Side-chain edits in a minibinder for the thioesterase YigI

The target is the medium/long-chain acyl-CoA thioesterase YigI from Flavobacteriia: MTPEKKELIVASFNRSETLKFYNASLVECKTDFISIKIPKQQMMTRKHGMFNGAMIASLVDVSSGYAAVSHYDDDCYVVTVELKVNYLRPALGDYLLSKAYVIKGGKKISTIRTEIFTVDEKTSKETHVATSLVTMMRIK

The starting minibinder, and first parent sequence, is: SKITTFIIKEGDLTYIVSIEADKKTKTLTLVLVILDKNGKEIDKEVHEVDLKKVPFMTDDDIDAFLEANMN

The two are predicted to dock like this:
């Protein structure tokens, strides 16, 4: 990834009011790979302190979007066509961590696999809580 | 196999995305057609993914994705 492309993604990430509201951090930003961290907040949880599925799906969507953007060298805009999330385990832990991989990037269509983990801050143990397949489309 | 079609309108353009999930071959085939404001096709993309060749996807991961798309 060129420094110019990374700067475009980081600037977009920092301008997002939604990501500011989530207190999100861009952990990794490479061509065809994006990782985002979201610390637990009360409004994100169910009874027993698990991250709710809507929050996990939101992180899937955002992470997959930036992964698709990372495939192109220029400033681009993508929209989500479809996402499918399989919830694997209870989302217990201190923060969510996404790992979004571009499986195939086409002229406009990208297929993204995004994995979601919870992380225990004391042990750094990652628990795989969701997997997804996402279709993104470049429109600009 | 099951075909799902999405229509997305942005500005004067219409994007038609057809997604076919084939459980037998474990593939996704996506066809994008772009229409102008008059309905004329101005672009097309065929995008194919062989799920068996995706790194770090187990057979169970593939079956889970395909099963959900077949319901």

All structures and outcomes here are computed predictions, untested by experiment.

Q: What does F6M+Y15R, on the binder's first two strands, do?

A: It is predicted to impair binding severely. Binder Phe6 lies against target Val81 and Glu82, and binder Tyr15 against target Met137 and Ile139, but the candidate cannot be placed reliably. Removing two rings from a largely nonpolar surface is a plausible cause, though this pair cannot separate their effects.

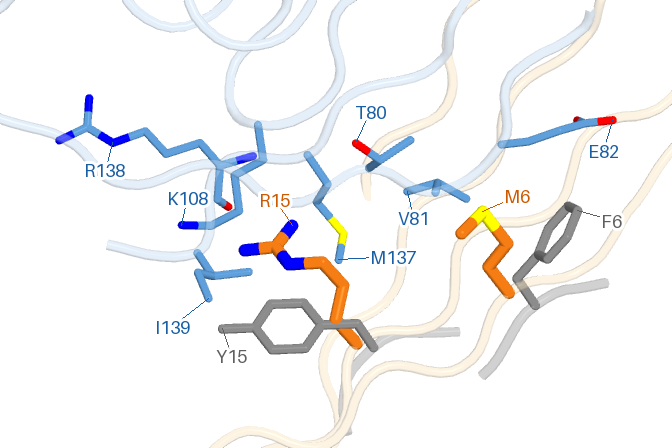
F6M+Y15R overlaid on the parent pose near target Val81, Glu82, Met137 and Ile139, with old side chains gray, new ones orange and target residues blue. Only one of the repeated predictions is pictured each time, with dashes for its possible hydrogen bonds; some don't hold up in repeat predictions, and the text doesn't count them.

Q: How does I34Y, on the binder's third strand, fare?

A: Predicted binding is greatly impaired. Binder Ile34 rests against target Lys108, and with tyrosine no dependable complex emerges. The larger ring may not fit beside that target loop.

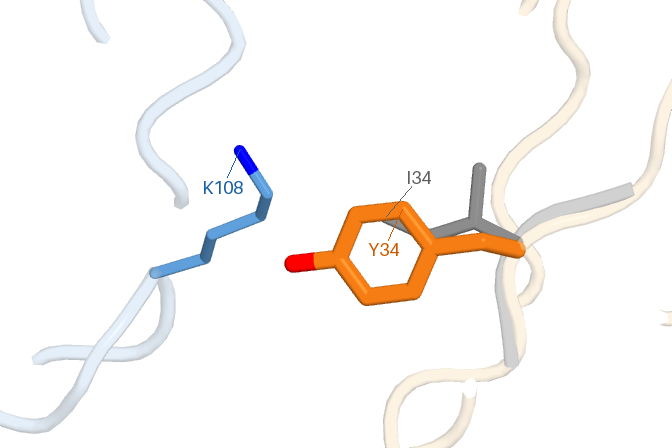
I34Y overlaid on the parent pose, beside target Lys108.

Q: What follows from Y15R+A68R, in a strand and a loop?

A: The pair is predicted to impair binding sharply, leaving the binder's position uncertain. Binder Ala68 has no consistent target contact, whereas Tyr15 covers target Met137 and Ile139. Suspicion therefore falls on Y15R, although A68R could contribute.

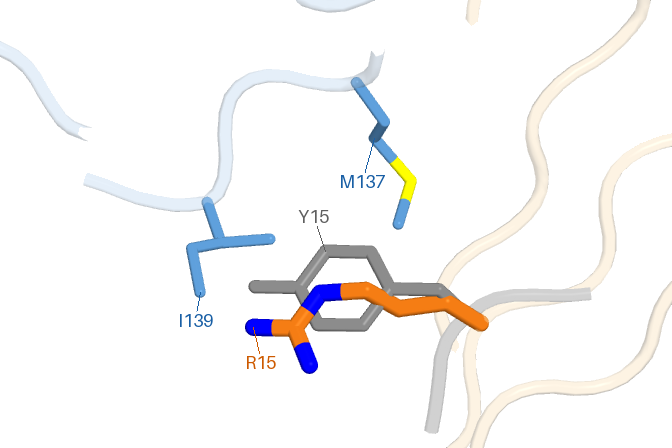
Y15R with target Met137 and Ile139.

Q: Does E10W, on the first strand, make a difference?

A: Predicted binding is about the same, so the parent sequence stays. Binder Glu10 touches target Ile139, and tryptophan also reaches target Tyr77 and Val79. Meanwhile, binder Ile19 replaces Leu30 against target Thr135. The wider footprint brings no evident benefit.

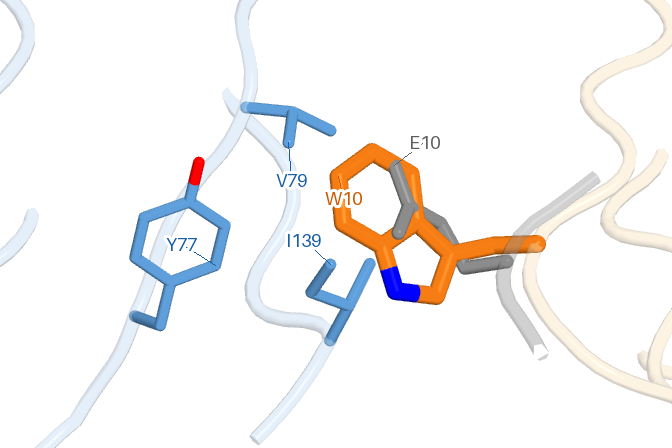
E10W with target Tyr77, Val79 and Ile139.

Q: What is the effect of E45H, on the fourth strand?

A: A large impairment of binding is predicted. Binder Glu45 nestles against target Gly106, Lys107 and Ile109 and hydrogen bonds to the backbone of target Lys107, Lys108 and Ile109. Histidine yields no trustworthy arrangement. A carboxylate can accept hydrogen bonds from several backbone amides at once, which an imidazole ring probably cannot match.

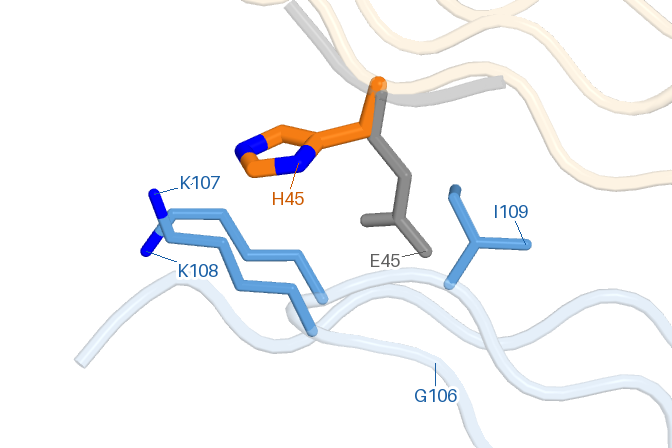
E45H overlaid on the parent pose, with target Gly106 through Ile109.

Q: And V49F, farther along that strand?

A: This edit is predicted to impair binding heavily. Binder Val49 sits against target Lys104 and Thr111, while the phenylalanine candidate finds no convincing placement. The space may suit a compact side chain and be too tight for a ring.

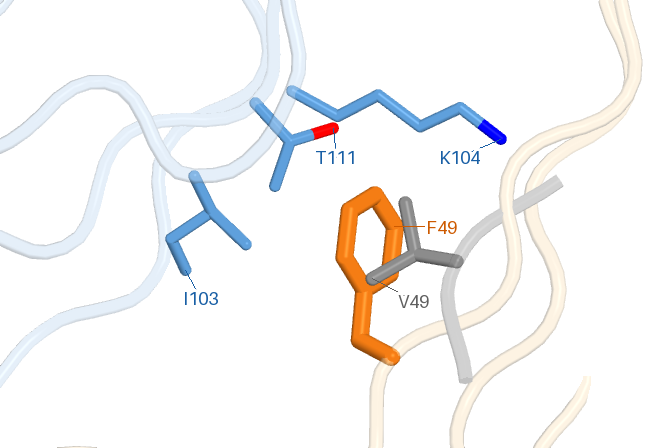
V49F with target Ile103, Lys104 and Thr111.

Q: How does M57V+F65M, in a binder loop and the helix, compare?

A: It leaves predicted binding essentially unchanged and is not kept. Binder Met57 leans on target Arg113, whereas valine only grazes target Thr131. Binder Phe65 touches target Leu133, whereas methionine has no lasting partner. Neither original contact seems essential in this parent sequence.

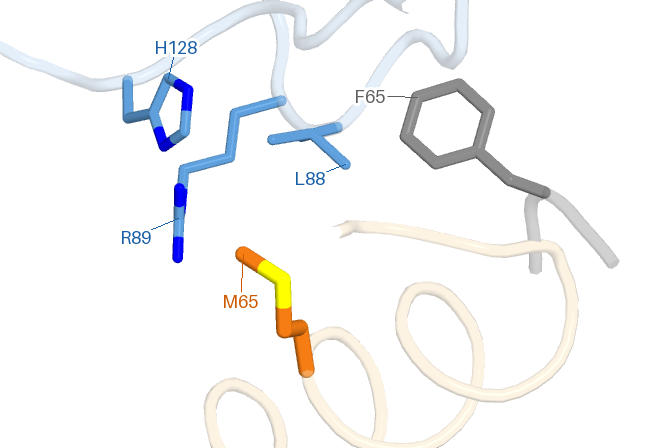
F65M with target Leu88, Arg89 and His128, the parent binder overlaid on the candidate's pose.

Q: What happens with L30K, on the third strand?

A: Binding is predicted to improve greatly, and this candidate becomes the parent sequence. Binder Leu30 simply rests on target Thr135. Lysine lies along target Ile109 and hydrogen bonds to target Thr111 and Thr135. It likely suits this mixed surface because its hydrocarbon stem provides nonpolar contact while its amino group reaches the threonine hydroxyls.

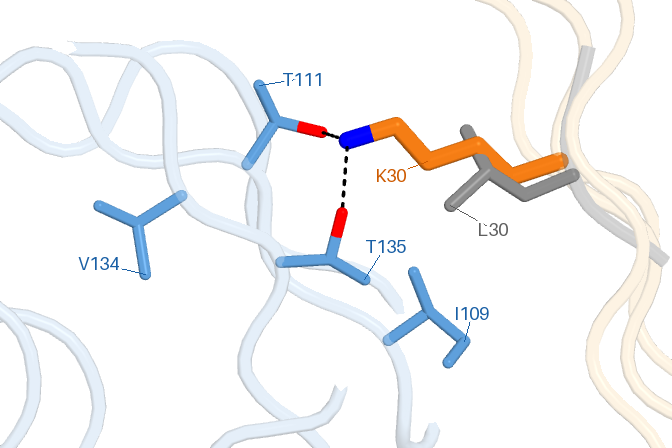
L30K with target Ile109, Thr111, Val134 and Thr135.

Q: What does L32P, on the same strand, do to this parent sequence?

A: It strongly impairs predicted binding. Binder Leu32 fits against target Lys108, Ile109 and Met137, and proline holds none of these contacts. The binder shifts: its Ile8 leaves target Val81, its Ile19 leaves target Glu82, and its Glu45 loses the hydrogen bond to target Ile109. Proline, with a constrained backbone and no amide hydrogen, probably distorts the strand.

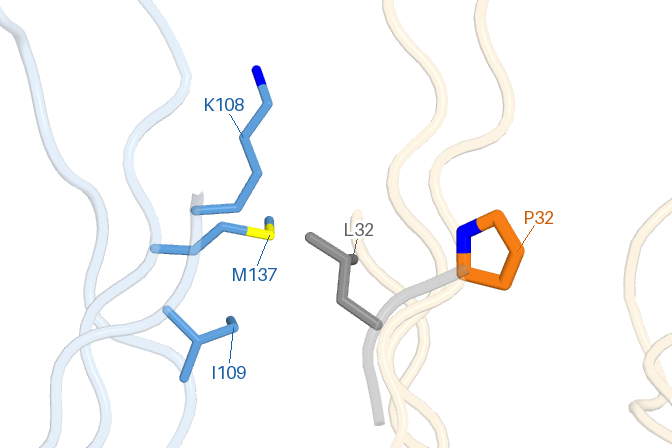
L32P with target Lys108, Ile109 and Met137.

Q: Where does I19T+N69E, in the second strand and a loop, lead?

A: The pair is predicted to impair binding. Binder Ile19 contacts target Glu82, which threonine scarcely reaches. Binder Asn69 hydrogen bonds to target Lys84, whereas glutamate puts a negative charge near that same Glu82. Binder Lys30 also rearranges, gaining a salt bridge to target Glu82 but leaving target Ile109 and Thr111. Reduced packing, repulsion or this rearrangement could each be responsible.

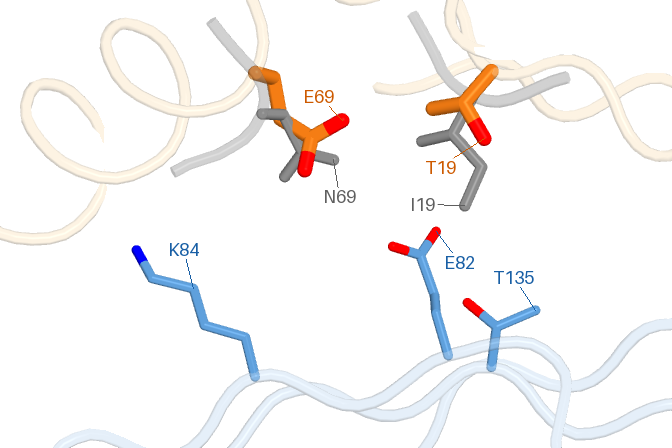
I19T+N69E with target Glu82, Lys84 and Thr135.

Q: How does Y15N+K30M, on the second and third strands, turn out?

A: Modelled binding is badly impaired. Binder Asn15 keeps tyrosine's contact with target Met137 and hydrogen bonds to target Lys108, but loses target Ile139. Binder Met30 still touches target Ile109 but lacks lysine's hydrogen bonds to the threonines. Either loss may matter, and a new salt bridge from binder Glu10 to target Lys108 evidently does not compensate.

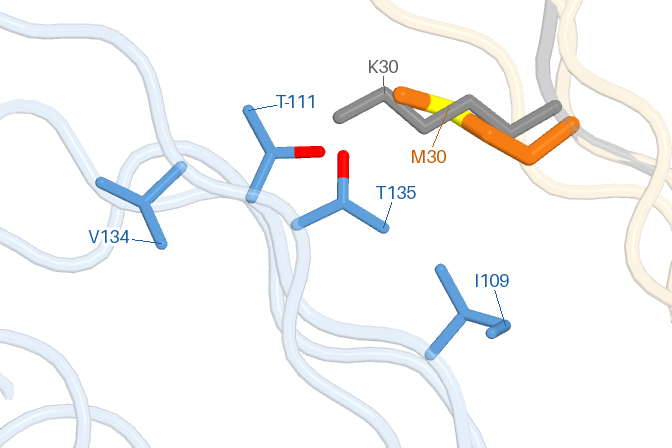
K30M with target Ile109, Thr111, Val134 and Thr135.

Q: What about F56G+F65Q, in a loop and the helix?

A: These edits are predicted to improve binding, and both join the parent sequence. Binder Gly56 keeps the backbone hydrogen bond that phenylalanine makes to target Arg113. Binder Phe65, by now touching target Lys84, Thr131, Ser132 and Leu133, gives way to a glutamine that retains Lys84 and Leu133 and hydrogen bonds to the Lys84 backbone. The backbone of binder Ala64 also gains a bond to that lysine. These polar contacts may explain the gain, but neither edit is tested alone.

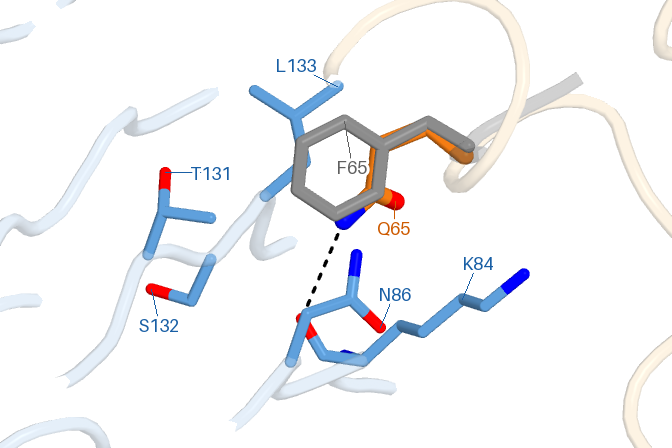
F65Q with target Lys84, Asn86, Thr131, Ser132 and Leu133.

Q: What results from E10L+E45A, on the first and fourth strands?

A: The candidate is predicted to impair binding severely. Binder Leu10 touches target Ile139 just as glutamate does. Binder Ala45, however, loses the whole grip on target Gly106 through Ile109, and the salt bridge from binder Asp43 to target Lys107 disappears too. Together with E45H, this points to the missing carboxylate as the likelier cause.

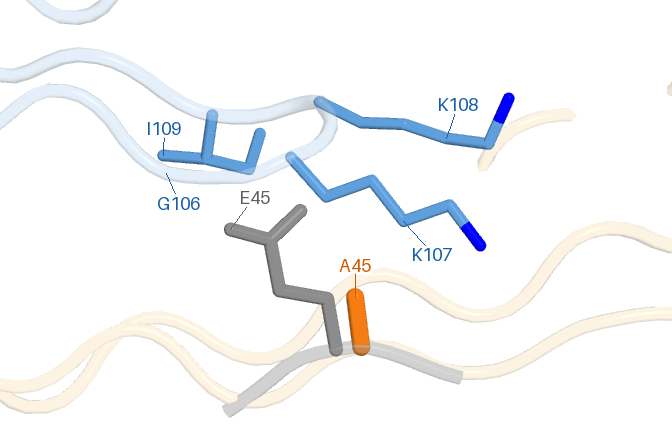
E45A with target Gly106 through Ile109.

Q: Does A64G, in the helix, change anything?

A: Predicted binding holds roughly level, and the parent sequence keeps alanine. Both residues hydrogen bond to target Lys84 through their backbone, which presumably makes the methyl group dispensable.

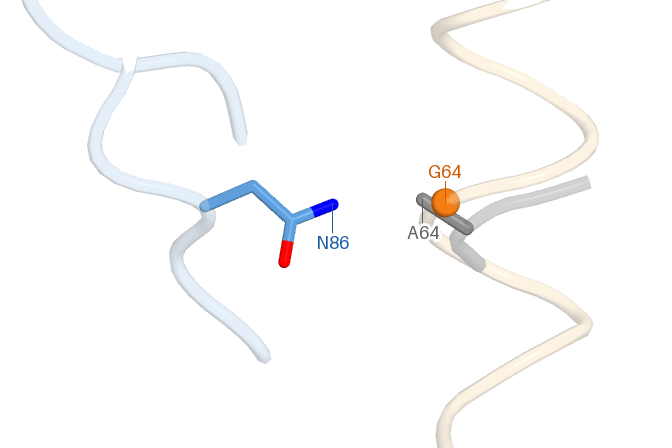
A64G with target Asn86.

Q: How does L32V+G56E, in the third strand and a loop, perform?

A: It greatly impairs computed binding. Of the contacts made by binder Leu32, the shorter valine keeps target Ile109 and loses Lys108 and Met137. The binder moves, and its Glu56 meets target Lys99, Phe117 and His128 in place of Arg113, while its Val17 leaves target Val81 and Ile109. New salt bridges apparently cannot offset the lost packing, though either edit might drive the shift.

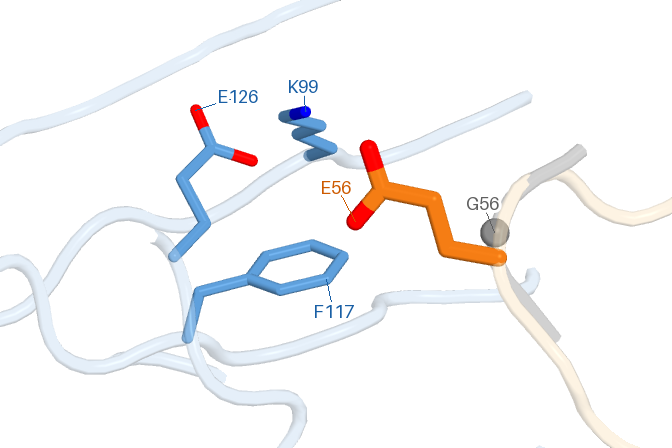
G56E with target Lys99, Phe117 and Glu126, the parent binder overlaid on the candidate's pose.

Q: What comes of D43E+L51K, in the fourth strand and a loop?

A: Binding is predicted to be much impaired. Binder Glu43 preserves aspartate's salt bridge to target Lys107 and adds contact with target Lys108. Binder Leu51 only brushes target Leu133, and lysine there has no stable contact. These small differences do not explain so large an effect.

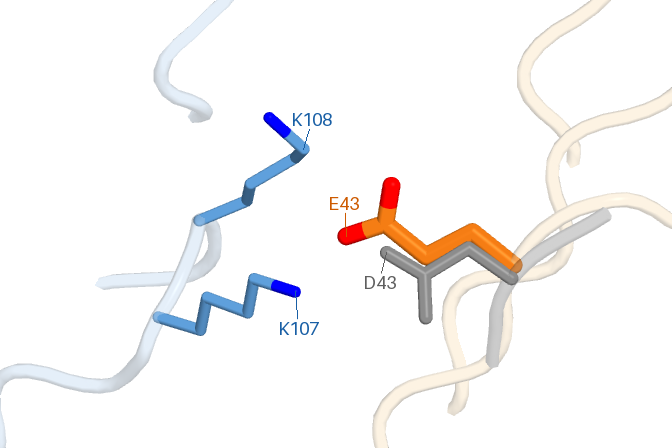
D43E with target Lys107 and Lys108.

Q: What does Y15R do by itself?

A: Alone, it is predicted to impair binding drastically. Binder Tyr15 covers target Met137 and Ile139, and with arginine no reliable complex is modelled. This nonpolar patch probably prefers a ring to a charged group, which could also account for both earlier candidates containing Y15R.

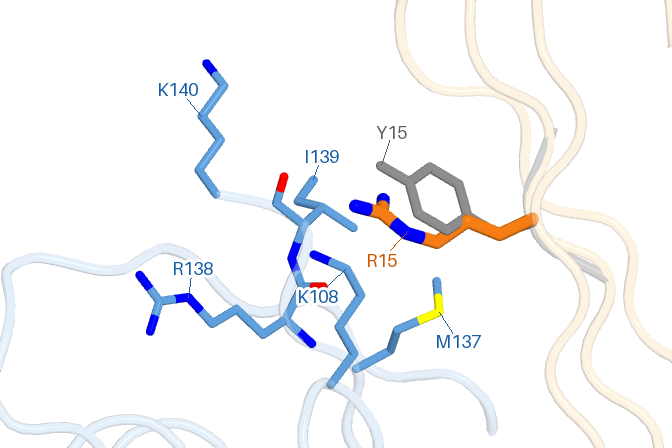
Y15R overlaid on the parent pose, with target Lys108 and Met137 through Lys140.

The best design carries L30K+F56G+F65Q and is predicted to bind far better than the start: SKITTFIIKEGDLTYIVSIEADKKTKTLTKVLVILDKNGKEIDKEVHEVDLKKVPGMTDDDIDAQLEANMN

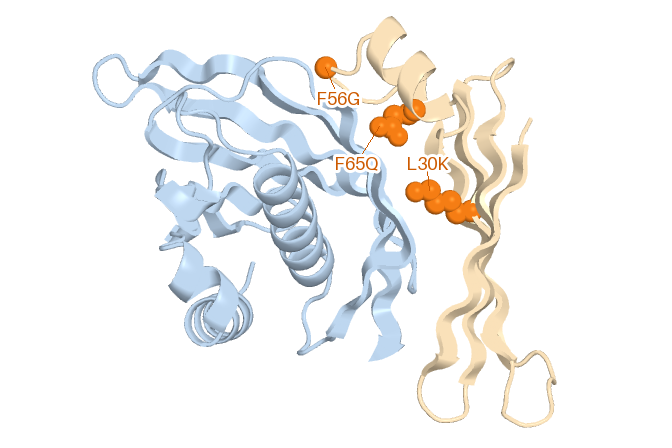
The whole final complex, with the target pale blue, the binder pale orange and side chains that differ from the start as orange spheres.

The predictions favor a binder whose strands lay nonpolar side chains over target Val81, Ile109, Met137 and Ile139. Binder Phe6, Ile8, Tyr15, Val17 and Leu32 supply these, with the clearest evidence for tyrosine at 15 and leucine at 32. They also favor well-placed polar groups: binder Lys30 for target Thr111 and Thr135, and binder Glu45 for the backbone of target Lys107 through Ile109, with binder Asp43 pairing with Lys107 nearby. Binder Gln65, beside target Lys84, is favored in combination with Gly56, while binder positions 10 and 64 tolerate some change.

On the binder, the predictions argue against arginine at 15, proline at 32, bulky rings at 34 or 49 and loss of the carboxylate at 45. More tentatively, they discourage placing a negative charge near target Glu82.